User: The target is a DUF922 domain-containing protein from Christiangramia. Where does my minibinder sit on it?

Target: MKKVFLVLFFFGISHIGCAQENRKIEWADIDRLSWQNFEASPDHSIDFSANTNSGMSYSWNYSTSTGKPELTHEVKSNFYPDLSWVKDVNNPAYLLAHEQLHFDITELHARKLRKRLAEYEIGRRIRHDLKKLYNITEAERVAMQNRFDEETSHSENKEAEVLWRKFVASKLAEYEDFAL

Starting binder: MSDESARKFLEGELKNPSVNANVEGDKATFKIKSPPLTDEEKQILIDMMVDDDMSEDELANFLEALQ

The predicted pose of the binder on its target:
């Protein structure tokens, strides 16, 4: 995945497009995904019908320009169209709902990270501390993403899909104060 | 990181530095806005921001931003 993105970056965007190697759609900016958003060529070495590539990004700024130390931060939940694929766009609507839930799980963890960052007090090792909070949250995100696919048999267990949809909706509501 | 470097950074004794990081996946990009810094002031920022969990790419990006 990362190597495929780097190859496209070096071959297709070596002139000016280097800054766009991670074109993204933020969760807060759309109502829902559509199959038109899945732009990557399918990975035929994988037996799955589709793949959502999503992740968190964060930024922070430390400044003393106001005469005192200030730290600001921002977390985004991103879907990467150029890294996400579907083998057949005529798939049933439940497959798109499954892929949407992958993105919703990423948003859940973005909200968890925003809460953790809001509770952070400026320490001596700002970069290290923020990276640690991200790493802990990212590990939780990856674990939930893997559990979701395992328990739903990659969209094939419809009863598990219903339970997961309800579970993720409940978790998003629990963290609604940390939505953008 | 020395205690004195940490104190200067946290108490704002640097010439109004602004350190920004953007992190996506395993890639970090740093930007530093400041009046011209002395070599001593640059070393204080290095002492505060660079440690053993920084990748070679992150370090290179930070040092370039410090220039």
């Amino acid at each position: 995945m990362k190597k495929v993105f780097l190859v496209l970056f070096f071959f297709g965007i070596s002139h000016i497009g280097c800054a766009q190697e991670n074109r993204k759609i933020e969760w807060a900016d759309i109502d829902r995904l559509s199959w038109q958003n899945f732009e990557a060529s399918p990975d035929h070495s994988i037996d799955f019908s589709a793949n959502t590539n999503s992740g968190m990004s964060y930024s922070w700024n430390y400044s003393t320009s106001t005469g005192k130390p200030e730290l600001t931060h921002e977390v985004k939940s991103n879907f990467y169209p150029d890294l996400s694929w579907v083998k057949d766009v005529n798939n049933p609507a439940y497959l798109l709902a499954h892929e949407q839930l992958h993105f919703d799980i990423t948003e859940l963890h973005a909200r968890k990270l925003r809460k953790r960052l809001a509770e952070y007090e400026i320490g001596r090792r700002i970069r290290h501390d923020l990276k640690k909070l991200y790493n802990i949250t990212e590990a939780e995100r990856v674990a939930m993403q893997n559990r979701f696919d395992e328990e739903t048999s990659h969209s094939e267990n419809k009863e598990a899909e219903v339970l997961w949809r309800k579970f993720v909706a409940s978790k998003l509501a629990e963290y609604e104060d940390f939505a953008l | 990181m020395s205690d004195e470097s940490a104190r200067k950074f946290l108490e704002g004794e640097l010439k109004n530095p602004s350190v920004n990081a953007n992190v996506e996946g395993d890639k970090a990009t740093f930007k530093i806005k400041s009046p011209p810094l002395t070599d001593e002031e640059k070393q204080i920022l290095i002492d505060m921001m660079v440690d053993d969990d920084m990748s070679e790419d992150e370090l290179a990006n930070f040092l370039e931003a410090l220039q």

Expert: The binder's first strand pairs with the target strand carrying Tyr58, Trp60 and Tyr62, while its helices and an acidic loop meet a basic patch formed by target Arg124, Arg125, Arg127 and Lys131. All structures and changes in binding here come from computation, not measurement.

User: What does Asp3Leu/Lys27Met do to the binder?

Expert: Asp3 forms a salt bridge with target Arg124, while Lys27 has no stable partner on the target. Predicted affinity falls, so the starting design remains the parent, the best design so far and the basis for the next mutant. Neither new residue holds a contact. The lost bridge is the likelier cause, though the substitutions are not separated.

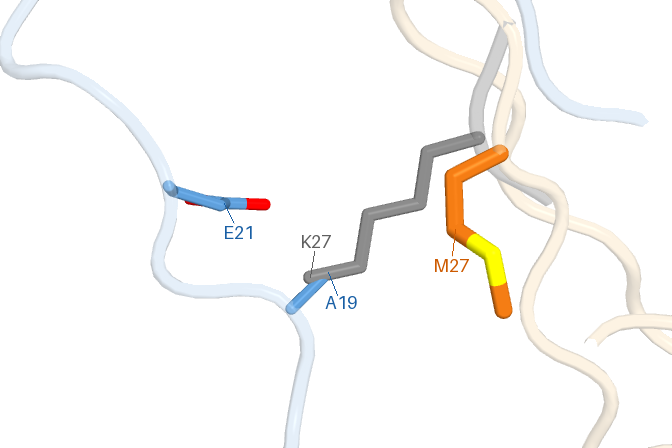
Lys27Met near target Ala19 and Glu21, with the old side chain gray, the new one orange and target residues blue. The close-ups each come from a single predicted structure, whose polar contacts are dashed; the text goes by what most predictions agree on, which may be fewer bonds.

User: And Asp3Glu/Gly25Ala?

Expert: Asp3 pairs with target Arg124, and Gly25, in a loop, grazes target Tyr134. This mutant is predicted to impair binding severely. It cannot be placed reliably, so its contacts are unknown. Glutamate keeps the charge, which may point to a loop that needs glycine's flexibility.

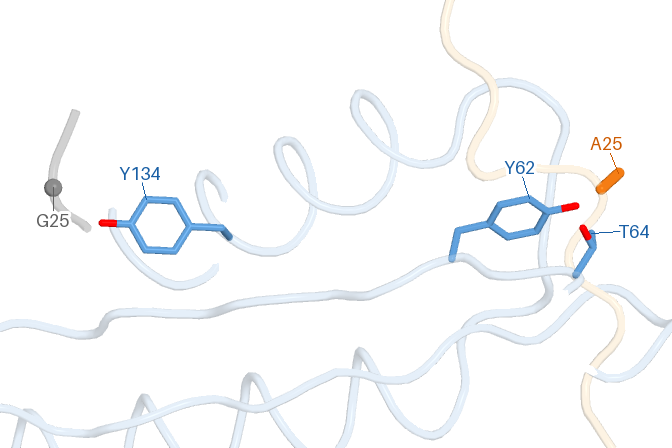
Gly25Ala laid onto the parent's pose, with target Tyr62, Thr64 and Tyr134.

User: What about Phe30Val/Asp51Ala?

Expert: Phe30, on the second strand, rests against target Arg127, and loop residue Asp51 forms salt bridges with target Arg125 and Arg127. Predicted binding is greatly reduced. No dependable pose emerges, but removing two partners of Arg127 at once could be responsible.

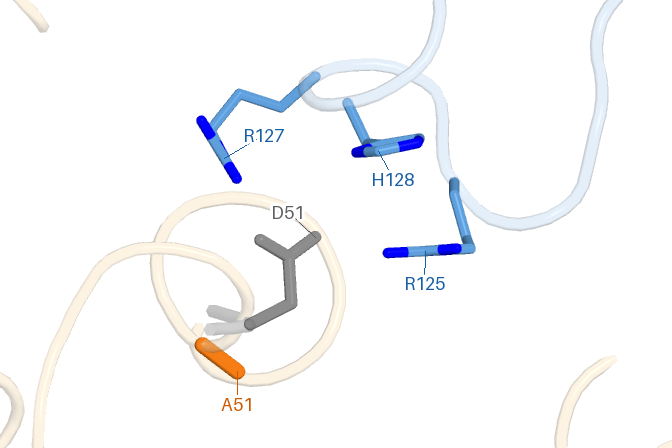
Asp51Ala laid onto the parent's pose, with target Arg125, Arg127 and His128.

User: How does Val19Ile/Met48Val fare?

Expert: Val19, on the pairing strand, touches target Trp60 and shares a backbone hydrogen bond with Tyr62. Met48, in the second helix, leans on target Arg124. Predicted affinity rises, and this mutant becomes the parent. Ile19 keeps valine's contacts and adds packing against target Tyr62 and a backbone hydrogen bond to Asn61, while Val48 only skims target Arg124 and Arg125. Isoleucine's extra carbon plausibly fills space beside the aromatic rings, although either substitution could contribute.

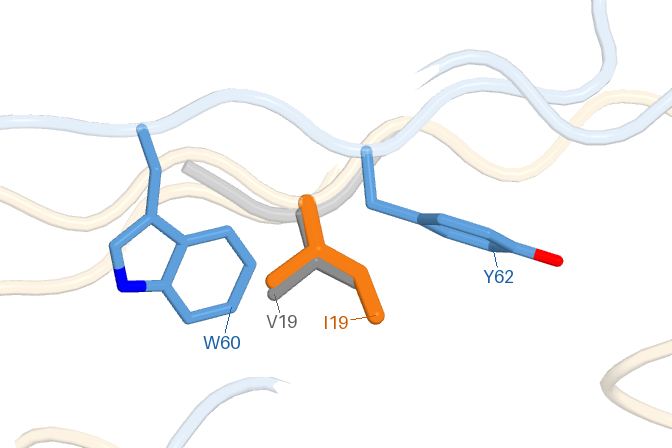
Val19Ile beside target Trp60 and Tyr62.

User: What happens with Ala6Val/Asp51Asn?

Expert: Ala6, in the first helix, contacts target Arg124, and Asp51 bridges to target Arg125 and Arg127. The pair is predicted to be beneficial, and both are carried forward. Val6 still lies against Arg124, Asn51 trades the salt bridges for a hydrogen bond to Arg127, and binder Leu10 and Asn16 gain hydrogen bonds to target Tyr62 and Thr64, respectively. Valine may cover the arginine's nonpolar stem better, but this mutant alone cannot assign credit.

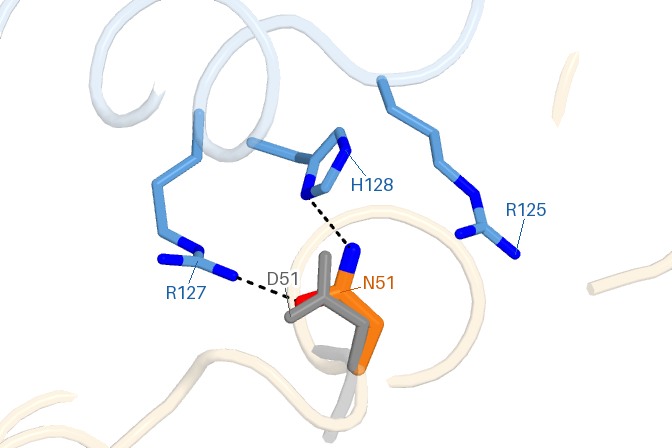
Asp51Asn with target Arg125, Arg127 and His128.

User: What does the reversal Asn51Asp do alone?

Expert: Asn51 hydrogen-bonds to target Arg127. Predicted binding is essentially unchanged, and the parent keeps asparagine. Aspartate restores both salt bridges, whose attraction may be offset by the cost of stripping water from the charges. This suggests that Val6 supplies the preceding gain.

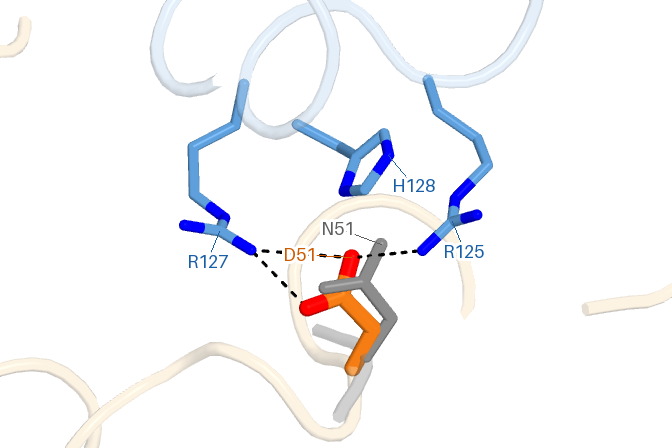
Asn51Asp with target Arg125, Arg127 and His128.

User: And Leu10Gln/Asn51Asp?

Expert: Leu10, in the first helix, lies against target Tyr62 and hydrogen-bonds to it through the backbone, while Asn51 bonds to target Arg127. The combination is predicted to be deleterious. Gln10 instead meets target Gly123 and bonds to the backbone of Ile122, and Asp51 regains its bridges. Since Asn51Asp alone appears neutral, losing leucine from the aromatic ring probably explains the decline.

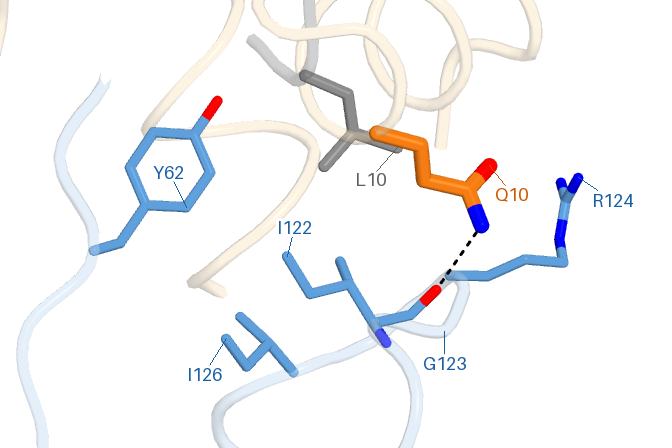
Leu10Gln among target Tyr62, Ile122, Gly123, Arg124 and Ile126.

User: What about Ile19Gln/Phe30Asp?

Expert: Ile19 sits against target Trp60, with backbone bonds to Asn61 and Tyr62, and Phe30 contacts target Arg127. Predicted affinity falls steeply. The mutant has no trustworthy placement. Both substitutions put polar groups where hydrophobic ones pack, which could disturb the interface or the binder's own fold.

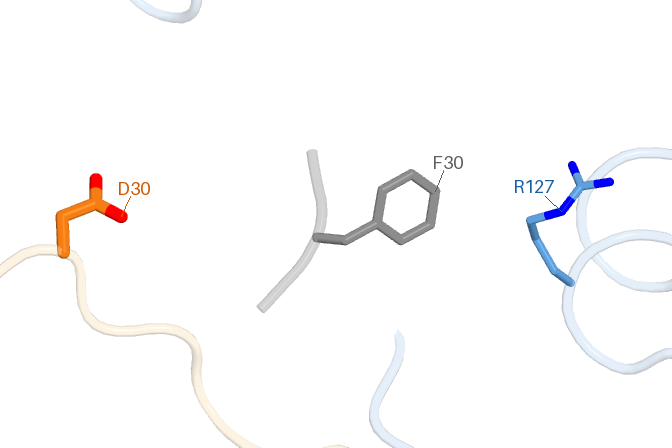
Phe30Asp laid onto the parent's pose, beside target Arg127.

User: How does Val48Asp compare?

Expert: Val48 makes only glancing contact with target Arg124. The substitution is predicted to be strongly deleterious. Asp48 forms no salt bridge, the binder shifts, and its Asp3 and Val6 both lose Arg124. Position 48 may help hold the binder's helices in place, a job poorly suited to a charged side chain even beside a basic patch.

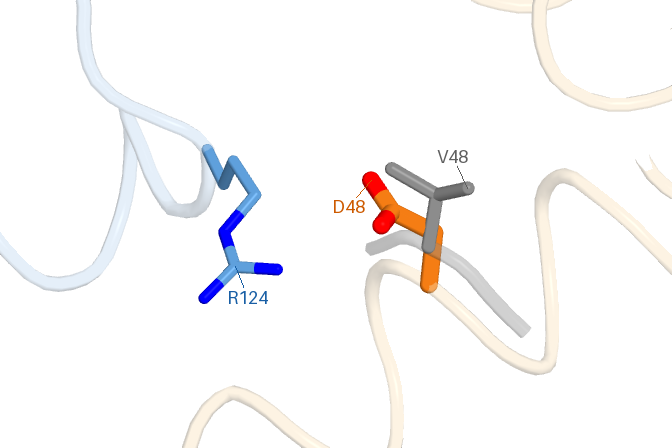
Val48Asp near target Arg124, with the parent laid onto the new pose.

User: What is the effect of Val23Leu/Glu24His?

Expert: Val23 meets target Tyr58 through both side chain and backbone. Glu24 forms a salt bridge with target Lys24, touches Ser57 and hydrogen-bonds to Tyr80. Predicted binding is sharply reduced. Without a reliable pose, the cause is uncertain: histidine removes the negative charge, and leucine may fit the strand less well.

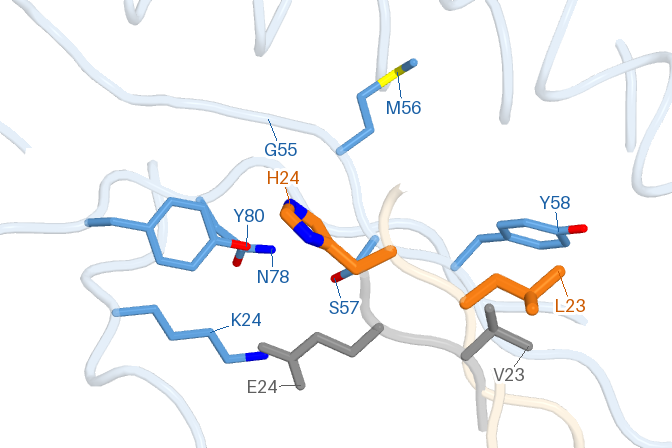
Val23Leu/Glu24His with target residues including Lys24, Ser57, Tyr58 and Tyr80.

User: And Ser2Asn/Leu10Ile?

Expert: Ser2 brushes target Arg124, and Leu10 has its packing and backbone bond with target Tyr62. This mutant is predicted to impair binding. Asn2 has no lasting contact, and Ile10 loses the bond and only grazes Tyr62 and its surroundings. Isoleucine branches closer to the backbone, which may suit this helical position less well, though Asn2 could share the blame.

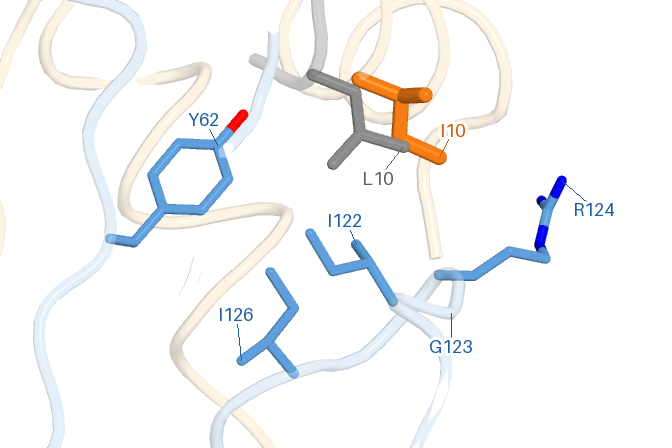
Leu10Ile among target Tyr62, Ile122, Gly123, Arg124 and Ile126.

User: What does Val23Phe do?

Expert: Val23 rests on target Tyr58 and pairs with its backbone. Predicted affinity falls a long way. Phe23 keeps those contacts and also reaches target Trp60, but the binder moves, and its Leu10 and Asn16 lose their bonds to target Tyr62 and Thr64. The ring is probably too bulky for the original arrangement.

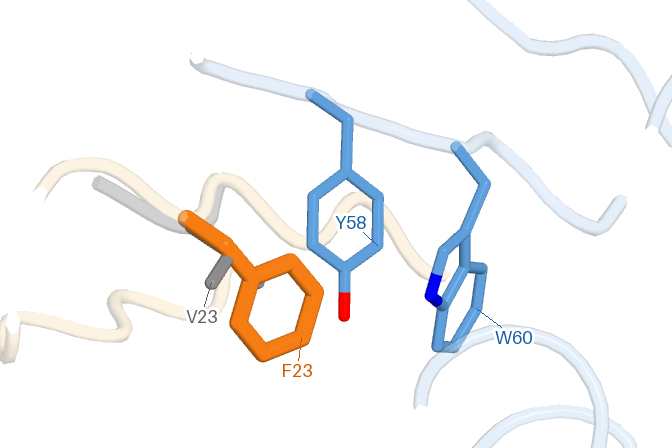
Val23Phe beside target Tyr58 and Trp60.

User: How about Ile19Leu?

Expert: Ile19 contacts target Trp60 and makes backbone bonds to Asn61 and Tyr62. The substitution is predicted to impair binding greatly. Leu19 retains all of these, so the contacts do not explain the result. One possibility is that the strand prefers beta-branched residues, such as valine and isoleucine, which favor an extended backbone.

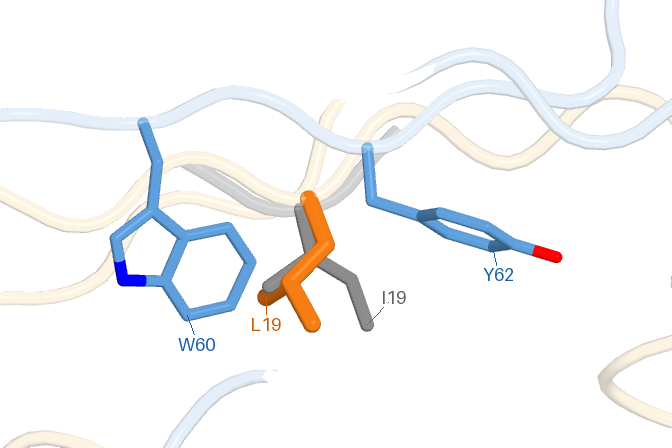
Ile19Leu beside target Trp60 and Tyr62.

User: And Asn20Leu/Ala21Tyr?

Expert: Asn20 hydrogen-bonds to the backbone of target Trp60, while Ala21 nestles against that residue and pairs with it backbone to backbone. Predicted binding is much reduced. Leu20 loses its hydrogen bond. Tyr21 reaches target Tyr58, Trp60 and Arg127, but binder Leu10 and Asn16 lose their bonds to the target. The missing polar group, crowding by tyrosine, or both could be the cause.

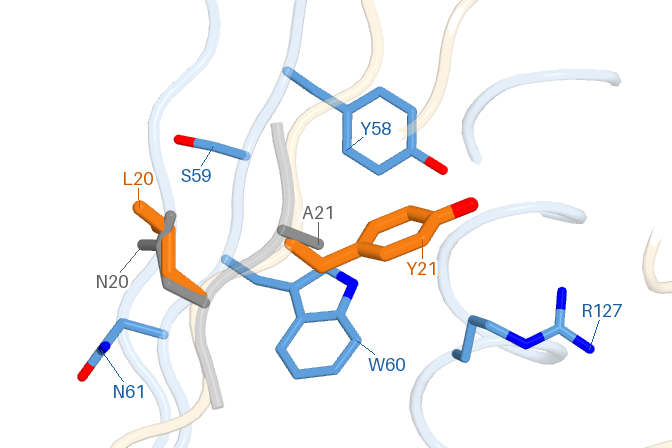
Asn20Leu/Ala21Tyr with target Tyr58, Ser59, Trp60, Asn61 and Arg127.

User: What happens with Pro17Phe?

Expert: Pro17, in the loop before the pairing strand, lightly touches target Tyr62, Ser63 and Thr64. The substitution is predicted to improve binding and joins the parent. Phe17 lies against Tyr62 and forms backbone hydrogen bonds with Thr64, as do binder Leu14 and Asn16, while binder Leu10 loosens from Tyr62. Proline lacks a backbone NH, so replacing it probably lets the strand pairing extend, with the larger side chain adding cover for the tyrosine.

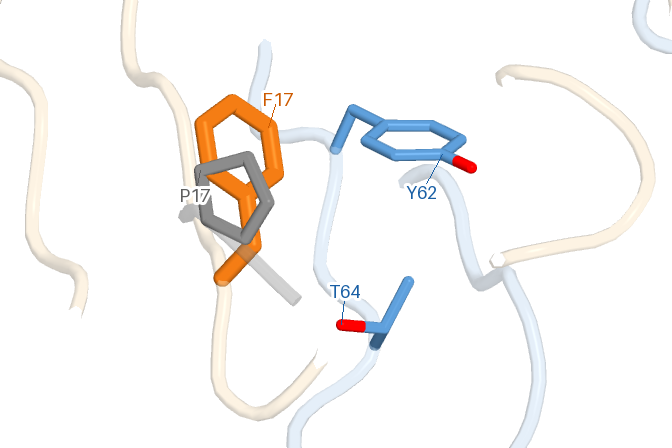
Pro17Phe beside target Tyr62 and Thr64.

User: What about Leu10Arg/Phe17Leu?

Expert: Leu10 now only skims target Tyr62 and nearby loops, while Phe17 engages target Tyr62 and Thr64. The pair is predicted to be roughly neutral, so the parent stays. Leu17 keeps the same contacts, and Arg10 hydrogen-bonds to the backbones of target Ile122 and Gly123. Position 17 may not need an aromatic ring, although opposing effects could be cancelling.

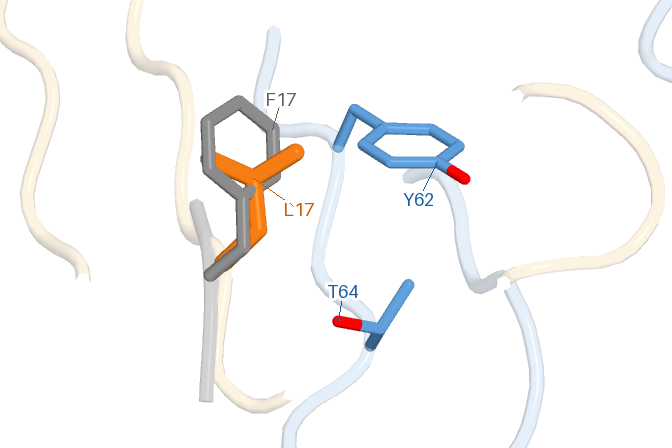
Phe17Leu beside target Tyr62 and Thr64.

User: Which design ranks highest overall?

Expert: The one carrying Ala6Val/Pro17Phe/Val19Ile/Met48Val/Asp51Asn. Its predicted binding is greatly improved over the start, and its interface is modelled with confidence.

Final binder: MSDESVRKFLEGELKNFSINANVEGDKATFKIKSPPLTDEEKQILIDVMVNDDMSEDELANFLEALQ

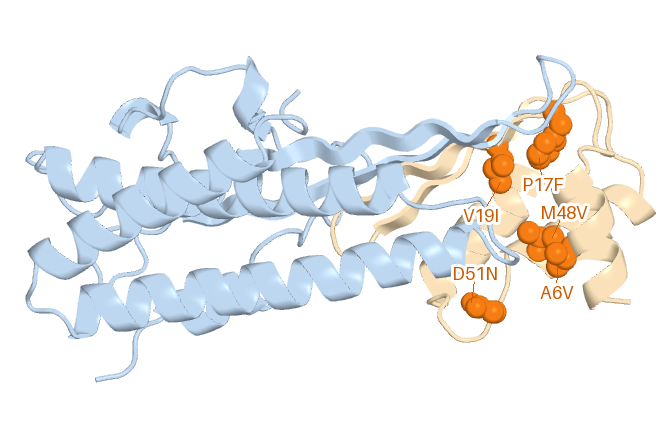
The final complex, with the target pale blue, the binder pale orange and side chains that differ from the start as orange spheres.

User: What does this target want from a binder?

Expert: The predictions favor a strand paired along target Tyr58 to Thr64, with closely fitted nonpolar side chains: phenylalanine or perhaps leucine at binder position 17, isoleucine at 19, alanine at 21 and valine at 23. The best design also keeps Asn20 bonded to the target backbone and Glu24 paired with target Lys24 and Tyr80, though positions 20, 21 and 24 are only varied in double mutants.

At the basic patch, they favor packing as well as charge: binder Asp3 and Val6 against target Arg124, and binder Phe30 against target Arg127. Binder Met49, Asp53, Met54 and Glu58 also contact this patch but are never varied, and position 51 accepts asparagine or aspartate.

They disfavor proline at 17, leucine at 19, phenylalanine at 23 and aspartate at 48, and less certainly polar replacements at 19 and 30 or the loss of Gly25. In these models, an added contact is no guarantee of tighter binding, especially if it displaces others.